# Minibinder mutations at a phospholipase surface

The target is a phospholipase from Ureibacillus thermophilus, possibly a single domain of it.

Target sequence: MITPQSLFCIHGNWCGPLCSGPEDPETQVDACCKEHDICYGDSGYFNCECDARLQWCLLPYVQEGSEWAILVFEYFNLQPCRD

Starting binder: SLRALIRRALLIVKRNGNREQREILVITIANYVKAKGSKKSARRFRRILRDALSNFSDDDRNEVIDLAVEIGEIMSRIQERRKKKKAQ

Computed backbone of the complex, before any changes:
């Protein structure tokens, strides 16, 4: 049985569906996810600019080989979004 | 490479499935990594994905499941190497 936190949070306190704190981000990747959650709150869910900003934020960590940054980055690389 | 495997798995699910199924794939991989990729965890996560992707052809479903386990194993090894470096 997956716990509620495990079910929703891929990584940290902010990366994942329904994964929205309120604790501070645990990692720099998690901080990118927090900003993405805030962006969706401001601009609407699945907003394309929010997704692009997330990928820009993650890119240095992808280049460093962070497994979590890579997973999240590739997920959003292939997901349709709304303008 | 890890990126290529993730991209391939997500492309199959994009082609054959919906957003919820893509989310389930990613969440299931994450939970596999958190459970440290044991054989018992692998059987459980294979069952979860088999059920979630039941509308896929057998070949596509099996390919995604095999990719997901491989991705999770690679991520677990990266995570373990990172932990060992911090301990040294």
């Amino acid at each position: 049985m997956i716990t509620p936190q495990s079910l929703f949070c891929i990584h940290g306190n902010w990366c994942g569906p329904l994964c929205s704190g309120p604790e501070d981000p645990e990692t720099q990747v998690d901080a990118c996810c927090k900003e993405h959650d805030i962006c969706y709150g401001d601009s609407g869910y699945f907003n394309c600019e929010c997704d692009a900003r997330l990928q820009w934020c993650l890119l240095p960590y992808v280049q460093e080989g962070s497994e979590w940054a890579i997973l999240v980055f590739e997920y959003f690389n292939l997901q349709p979004c709304r303008d | 490479s890890l990126r290529a495997l993730i991209r391939r798995a997500l492309l199959i699910v994009k082609r054959n499935g919906n957003r919820e199924q893509r989310e389930i794939l990613v969440i299931t991989i994450a939970n596999y990594v958190k459970a440290k990729g044991s054989k018992k965890s692998a059987r459980r996560f294979r069952r979860i994905l088999r059920d979630a992707l039941s509308n896929f052809s057998d070949d596509d479903r099996n390919e995604v499941i095999d990719l997901a386990v491989e991705i999770g194993e690679i991520m677990s090894r990266i995570q373990e190497r990172r932990k060992k470096k911090k301990a040294q």

Every structure and binding effect described here comes from computational prediction, and none is measured.

## Helix 2 and the target surface around Ile10

Q: Binder Val33 rests against target Trp68. How does predicted binding shift, if at all, with V33W, relative to the reference (the best design so far, here the starting binder)?

A: It shifts sharply downward. Trp33 touches target Glu67 as well as Trp68, but binder helix 1 loses its packing on target Val62 and Ile70. The large ring probably pushes the binder out of position.

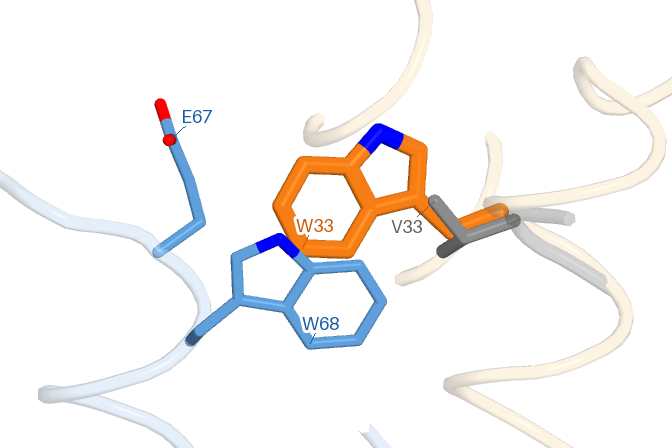
V33W beside target Glu67 and Trp68, with the old side chain gray, the new one orange and target residues blue. In every panel, a dashed line is a polar contact in that particular model; only those that persist from model to model count as bonds in the text.

Q: Binder Ala30 sits against target Ile10 and Trp68. Is predicted binding lower or higher after A30V?

A: Lower. Val30 keeps both partners, but binder Ile27 loses target Pro17 and binder Val33 loses Trp68. There seems to be little room for a branched side chain here.

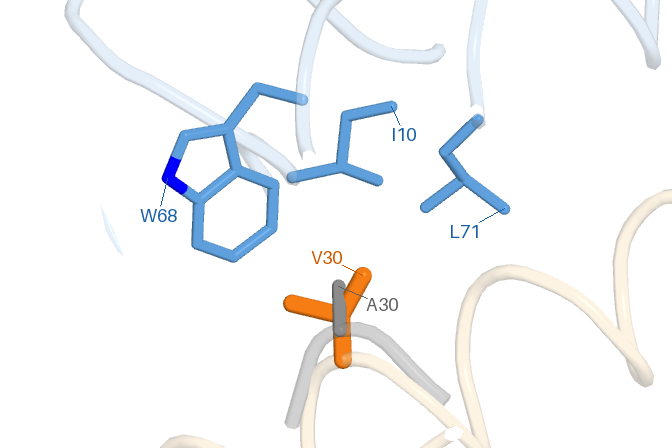
A30V with target Ile10, Trp68 and Leu71.

Q: Binder Lys34 hydrogen-bonds to the backbone of target Cys9 and Ile10. Is the K34L design predicted to bind more tightly than the reference?

A: No, modelled binding is weaker. Leu34 only grazes Cys9. Leucine has no side-chain donor for backbone carbonyls, which likely costs the binder an anchor on this loop.

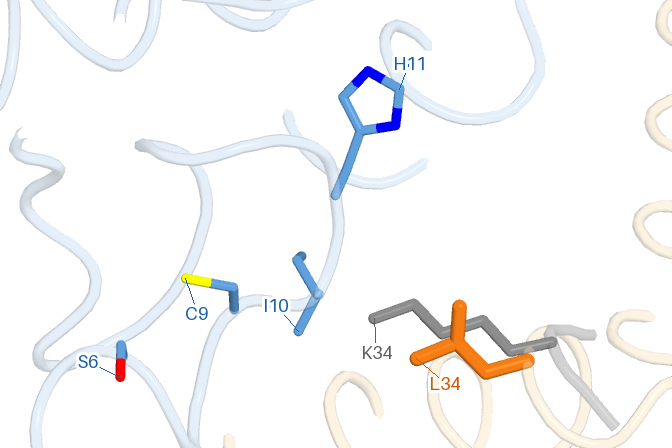
K34L near target Ser6, Cys9, Ile10 and His11.

Q: Binder Glu23 lies against target Tyr75, and Lys34 bonds to the Cys9–Ile10 backbone. Which way, if any, do E23N and K34T together move predicted binding?

A: Downward. Asn23 hydrogen-bonds to Tyr75 and touches target Pro17, while Thr34 makes no lasting contact. Threonine is probably too short to replace lysine, echoing K34L, though the two mutations' effects cannot be separated.

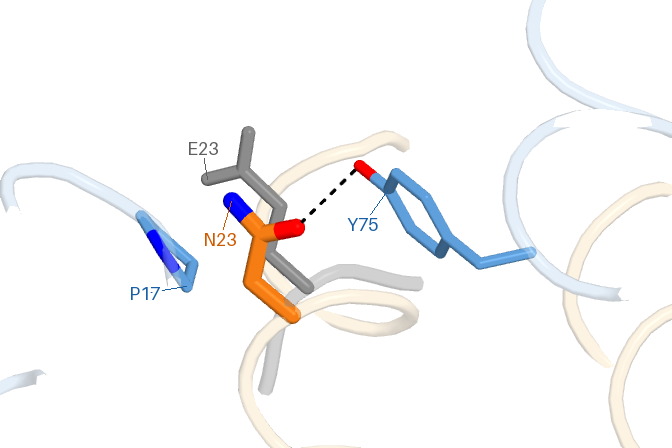
E23N with target Pro17 and Tyr75.

## Helices 1 and 2 along the target's Ile70–Pro80 stretch

Q: Binder Arg22 hydrogen-bonds to target Gln79, and binder Glu23 touches target Tyr75. Is computed binding lower or higher after R22W with E23Q?

A: Much lower. The binder cannot be placed reliably, so there are no new contacts to interpret. A bulky ring may suit the polar site at 22 poorly, but either mutation could be responsible.

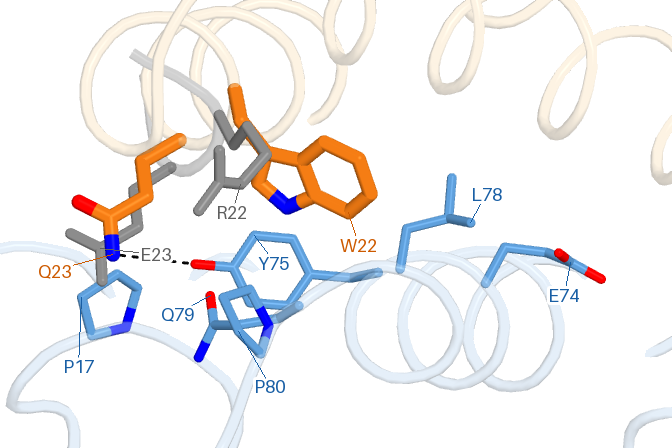
R22W and E23Q near target Pro17, Tyr75, Leu78 and Gln79.

Q: Binder Ile6 nestles against target Ile70, Leu71 and Glu74, and binder Ala30 against target Ile10 and Trp68. Do I6V and A30Q together tighten predicted binding?

A: No, it is far weaker, and the model finds no convincing arrangement for the complex. Glutamine may crowd a site where even valine is unfavorable, and shortening Ile6 may leave a gap. Neither is tested alone.

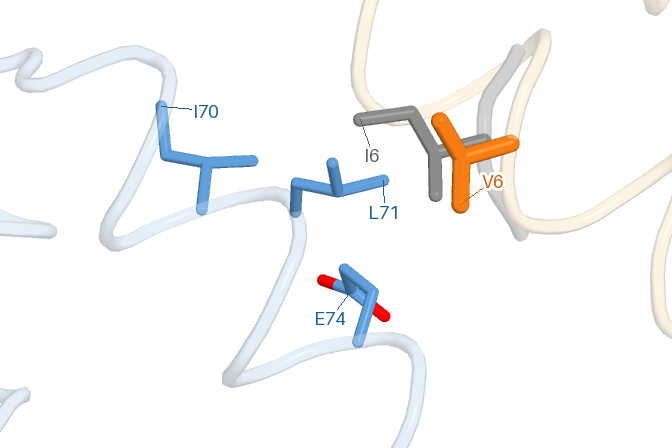
I6V with target Ile70, Leu71 and Glu74.

Q: Binder Arg22 donates a hydrogen bond to target Gln79. Does R22Q shift predicted binding, and in which direction?

A: It hardly shifts, so the reference stays. Gln22 makes the same bond, suggesting that this site needs a polar partner more than a positive charge.

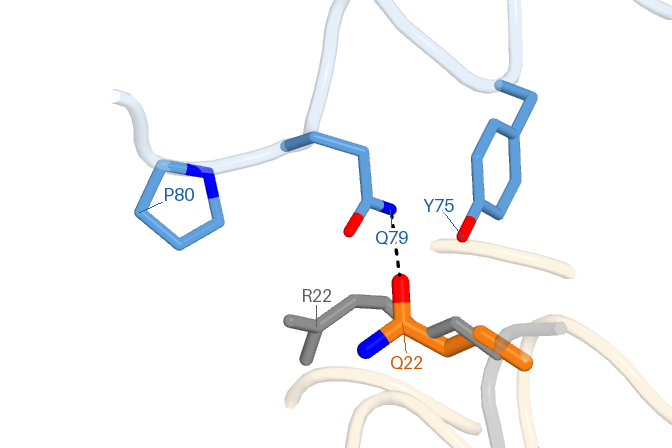
R22Q with target Tyr75, Gln79 and Pro80.

Q: Binder Lys14 hydrogen-bonds to the backbone of target Leu78. Is modelled binding lower or higher after K14R?

A: Neither; it is essentially the same, and the mutation is not kept. Arg14 preserves the bond. Both side chains are long, positive donors, and either apparently reaches the carbonyl.

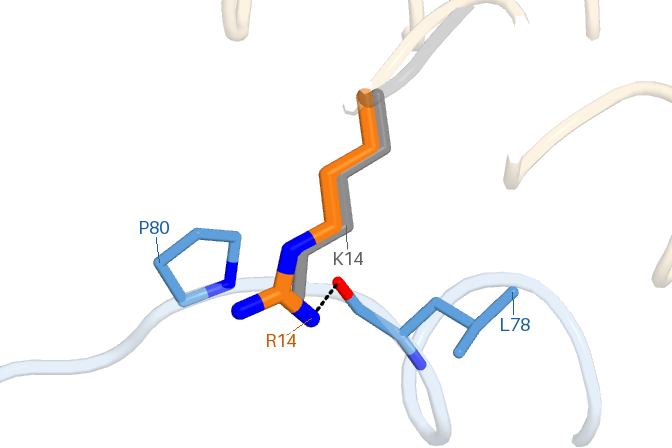
K14R beside target Leu78 and Pro80.

Q: Binder Arg19 leans on target Phe46 and hydrogen-bonds to the backbone of target Pro80. Is the R19Q design expected to bind more tightly than the reference?

A: Yes, tighter binding is predicted, and this design becomes the reference. Gln19 stays against Phe46 but gives up the Pro80 bond. The contacts do not explain the gain, though they suggest that this bond is dispensable.

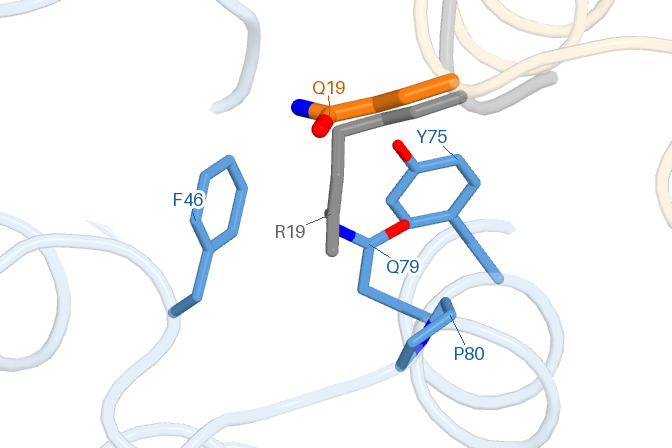
R19Q among target Phe46, Tyr75, Gln79 and Pro80.

## The Glu67–Leu71 patch and the neighboring loops

Q: Binder Arg7 forms a salt bridge with target Glu74, while binder Met75, on helix 4, covers target Glu67, Trp68 and Leu71. What happens to predicted binding with R7I and M75E?

A: It falls steeply, and the binder's placement becomes uncertain. Isoleucine cannot form the salt bridge, and glutamate would bring a negative charge to a hydrophobic patch beside Glu67. Either or both could explain the loss.

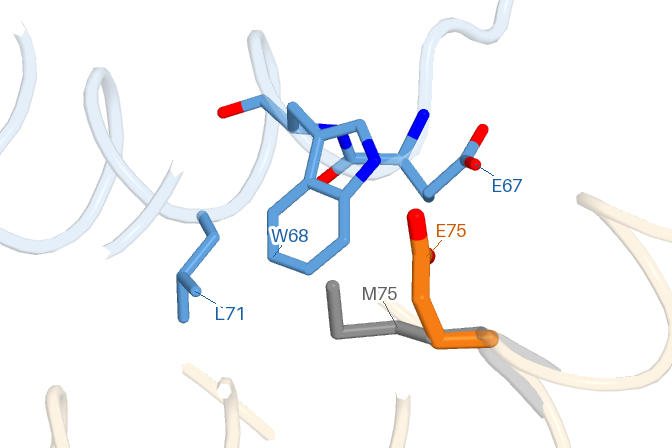
M75E, laid onto the earlier design's pose, with target Glu67, Trp68 and Leu71.

Q: Binder Phe45, on helix 3, has no consistent target contact, and binder Gln79 just brushes target Glu67 and Trp68. Is predicted binding lower or higher after F45M with Q79G?

A: Higher, and both mutations join R19Q in the reference. Met45 also lacks steady contact, and Gly79 only skims Glu67. Elsewhere, binder Leu10 and Leu11 settle against target Leu78. The binder may sit slightly differently, but the effect looks indirect and neither mutation can be credited alone.

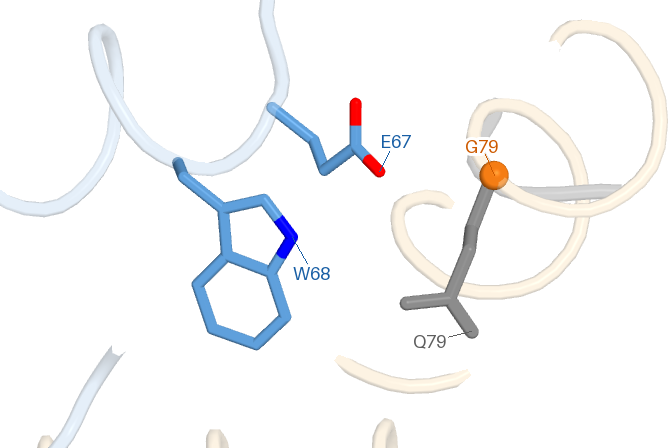
Q79G near target Glu67 and Trp68.

Q: Binder Leu2 touches target Glu67 and Ile70, and binder Ile27 now touches target Ile10 and Pro17. Does combining L2M with I27M give tighter predicted binding than the reference?

A: No, it is much weaker. Met2 keeps the same partners, while Met27 leaves Pro17 and lies along target Phe8, Cys9 and Ile10. These contacts do not reveal why the loss is so large.

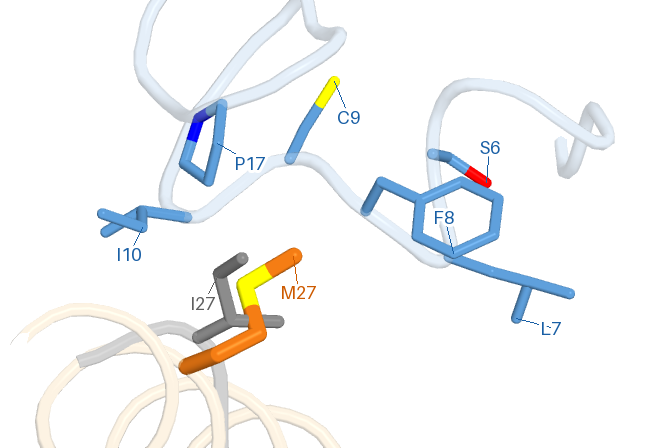
I27M in the double mutant, with target Phe8, Cys9, Ile10 and Pro17.

Q: Take Ile27 again, between target Ile10 and Pro17. How does I27M alone affect predicted binding?

A: There is no real shift, and the reference stands. Met27 again lies along target Phe8, Cys9 and Ile10, so this rearrangement seems tolerable. The previous loss therefore probably comes from L2M, or from the combination.

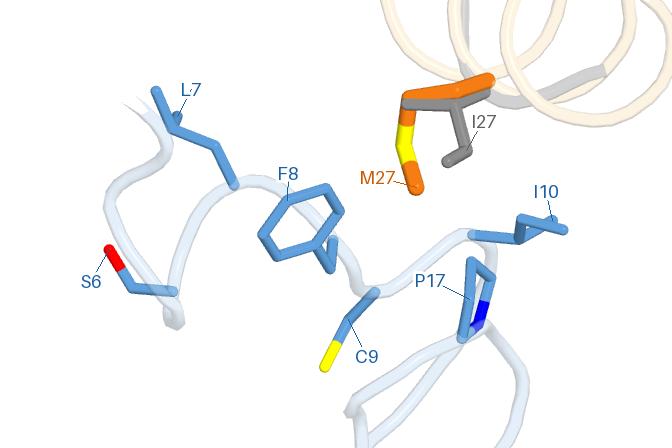
I27M alone, with target Phe8, Cys9, Ile10 and Pro17.

Q: Binder Met75 spans target Glu67, Trp68 and Leu71. Is computed binding lower or higher after M75K?

A: Far lower. Lys75 gains a salt bridge with Glu67 but abandons Trp68 and Leu71, and binder Ala30 also loses Trp68. Both charges tried here appear in much weaker predictions, which suggests that hydrophobic coverage matters more than pairing with Glu67.

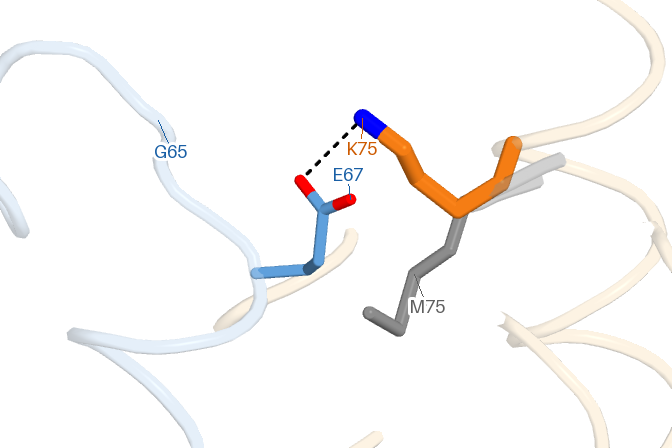
M75K near target Gly65 and Glu67, with the old binder laid onto the new pose.

Q: Binder Ile27 contacts target Ile10 and Pro17. Is the I27V design predicted to bind more tightly than the reference?

A: No, modelled binding is essentially unchanged, so Ile27 stays. Valine reaches the same partners. With methionine also tolerated, this site appears to accept hydrophobic side chains of varied length.

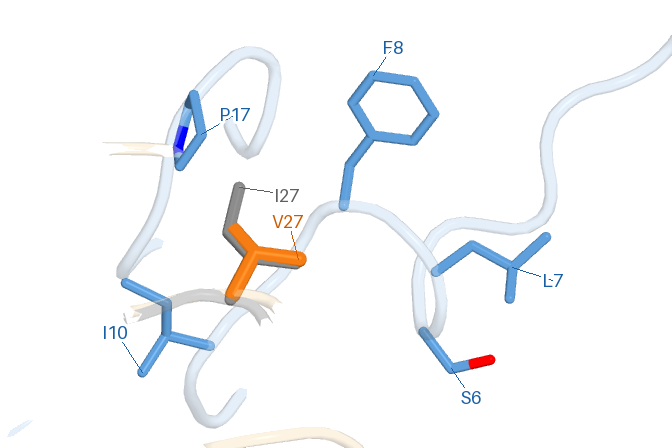
I27V with target Phe8, Ile10 and Pro17.

## The binder's N-terminal helix and the start of helix 2

Q: Binder Leu2 rests on target Glu67 and Ile70, and binder Gln19 on target Phe46. How does predicted binding respond to L2M with Q19R?

A: It shifts downward. Both new residues keep those partners, but binder Ile6 loses Ile70 and binder Leu10 loses target Glu74. Q19R undoes an earlier gain and L2M is already suspect, so both may contribute.

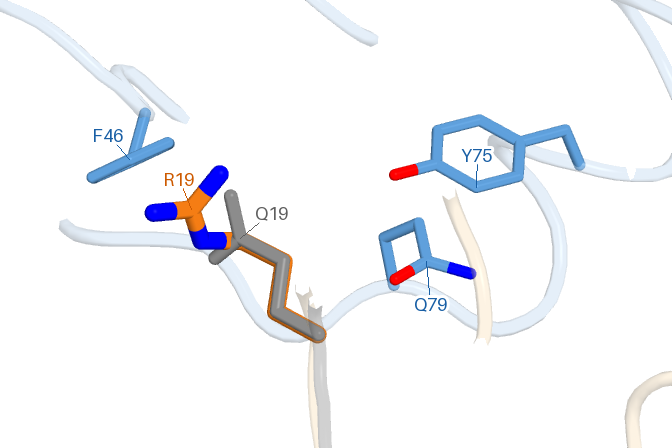
Q19R with target Phe46, Tyr75 and Gln79.

Q: Binder Arg3 lies across target Val62 and Ile70 and forms a salt bridge with target Glu74. Is predicted binding lower or higher after R3T?

A: Neither; it is about the same, and the reference is retained. Thr3 merely touches Glu74. The lost salt bridge may be redundant because binder Arg7 pairs with the same glutamate.

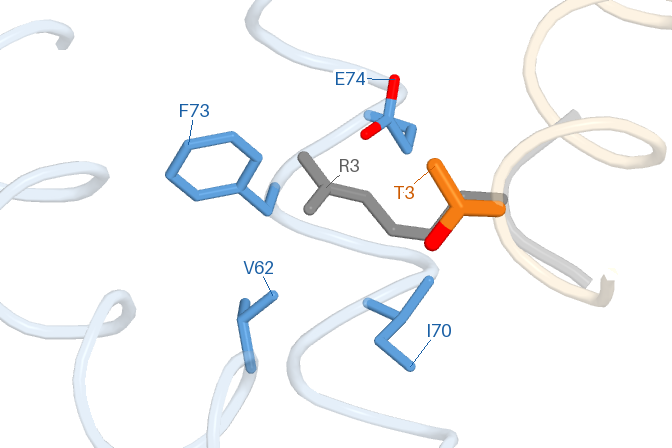
R3T near target Val62, Ile70, Phe73 and Glu74.

Q: Binder Leu2 meets target Glu67 and Ile70, and binder Leu11 meets target Leu78. Are L2A and L11Q together expected to tighten binding?

A: No, predicted binding is far weaker. Ala2 and Gln11 scarcely reach Glu67 and Leu78, respectively. Binder Ile6 also loses Ile70, and binder Leu10 loses Leu78. Hydrophobic packing seems to loosen at both ends of helix 1, though each mutation's share is unknown.

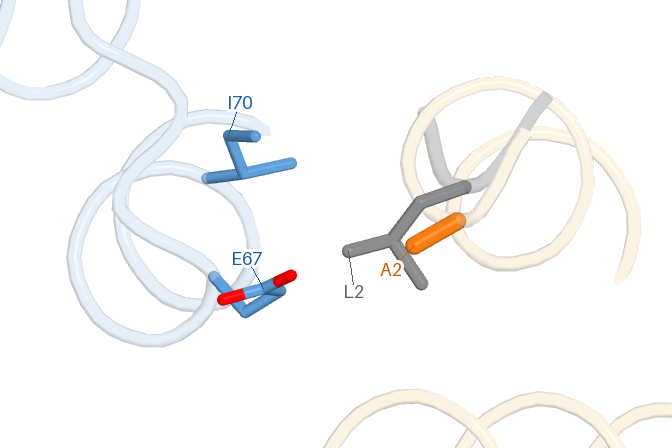
L2A with target Glu67 and Ile70.

Q: Binder Leu2 sits on target Glu67 and Ile70, while binder Ala52 has no steady target contact. How does predicted binding move, if at all, with L2K and A52V?

A: It drops sharply. Lys2 still touches Ile70 and hydrogen-bonds to the backbone of target Gly65, but leaves Glu67. Val52 makes no lasting target contact. Leucine's shape may fit this spot best, although valine could also disturb the binder's own helix 3.

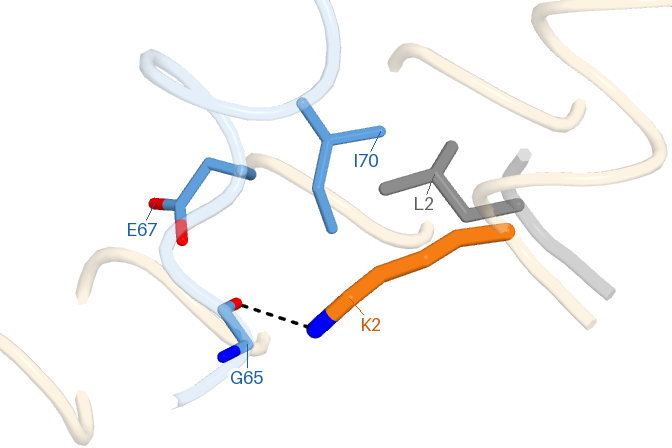
L2K with target Gly65, Glu67 and Ile70.

## The interface as a whole

The best design overall carries R19Q, F45M and Q79G. It is predicted to bind better than the starting binder, and its interface is modelled with confidence.

Final binder: SLRALIRRALLIVKRNGNQEQREILVITIANYVKAKGSKKSARRMRRILRDALSNFSDDDRNEVIDLAVEIGEIMSRIGERRKKKKAQ

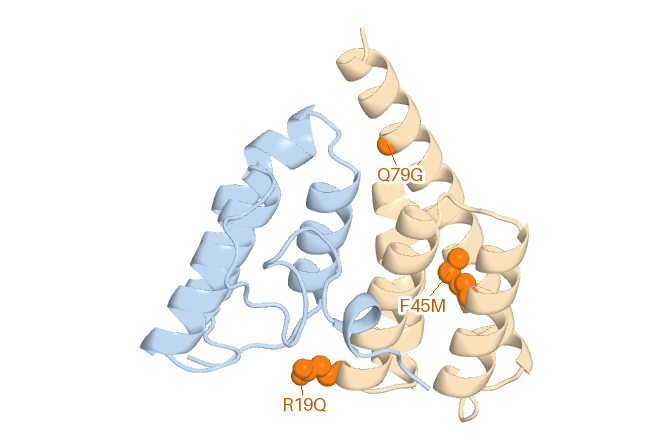
The final complex, with the target pale blue, the binder pale orange and side chains that differ from the start as orange spheres.

The predictions favor hydrophobic coverage of the target's Trp68–Leu78 helix and of Ile10. Binder Leu2, Ile6, Leu10, Leu11, Val26, Ala30, Val33 and Met75 supply it. The evidence is clearest for a tiny residue at 30, a modest one at 33 and an uncharged hydrophobic one at 75. Every design replacing Leu2 fares worse, though each has a second mutation. Position 27 accepts isoleucine, valine or methionine.

Around this core, the predictions favor a long donor such as lysine at binder position 34 for the target's Cys9–Ile10 backbone, and glutamine over arginine at 19 beside target Phe46. Lysine or arginine serves at 14, and arginine or glutamine at 22. Binder Arg7 and Arg82 retain salt bridges to target Glu74 and Glu67, respectively, although neither is tested alone, while Arg3 appears replaceable. Met45 and Gly79 are favored as a pair.

The modelled results argue against added bulk facing target Trp68, charge at binder position 75, side chains at 34 that cannot bond to the loop backbone, and giving up hydrophobic packing for a new polar contact.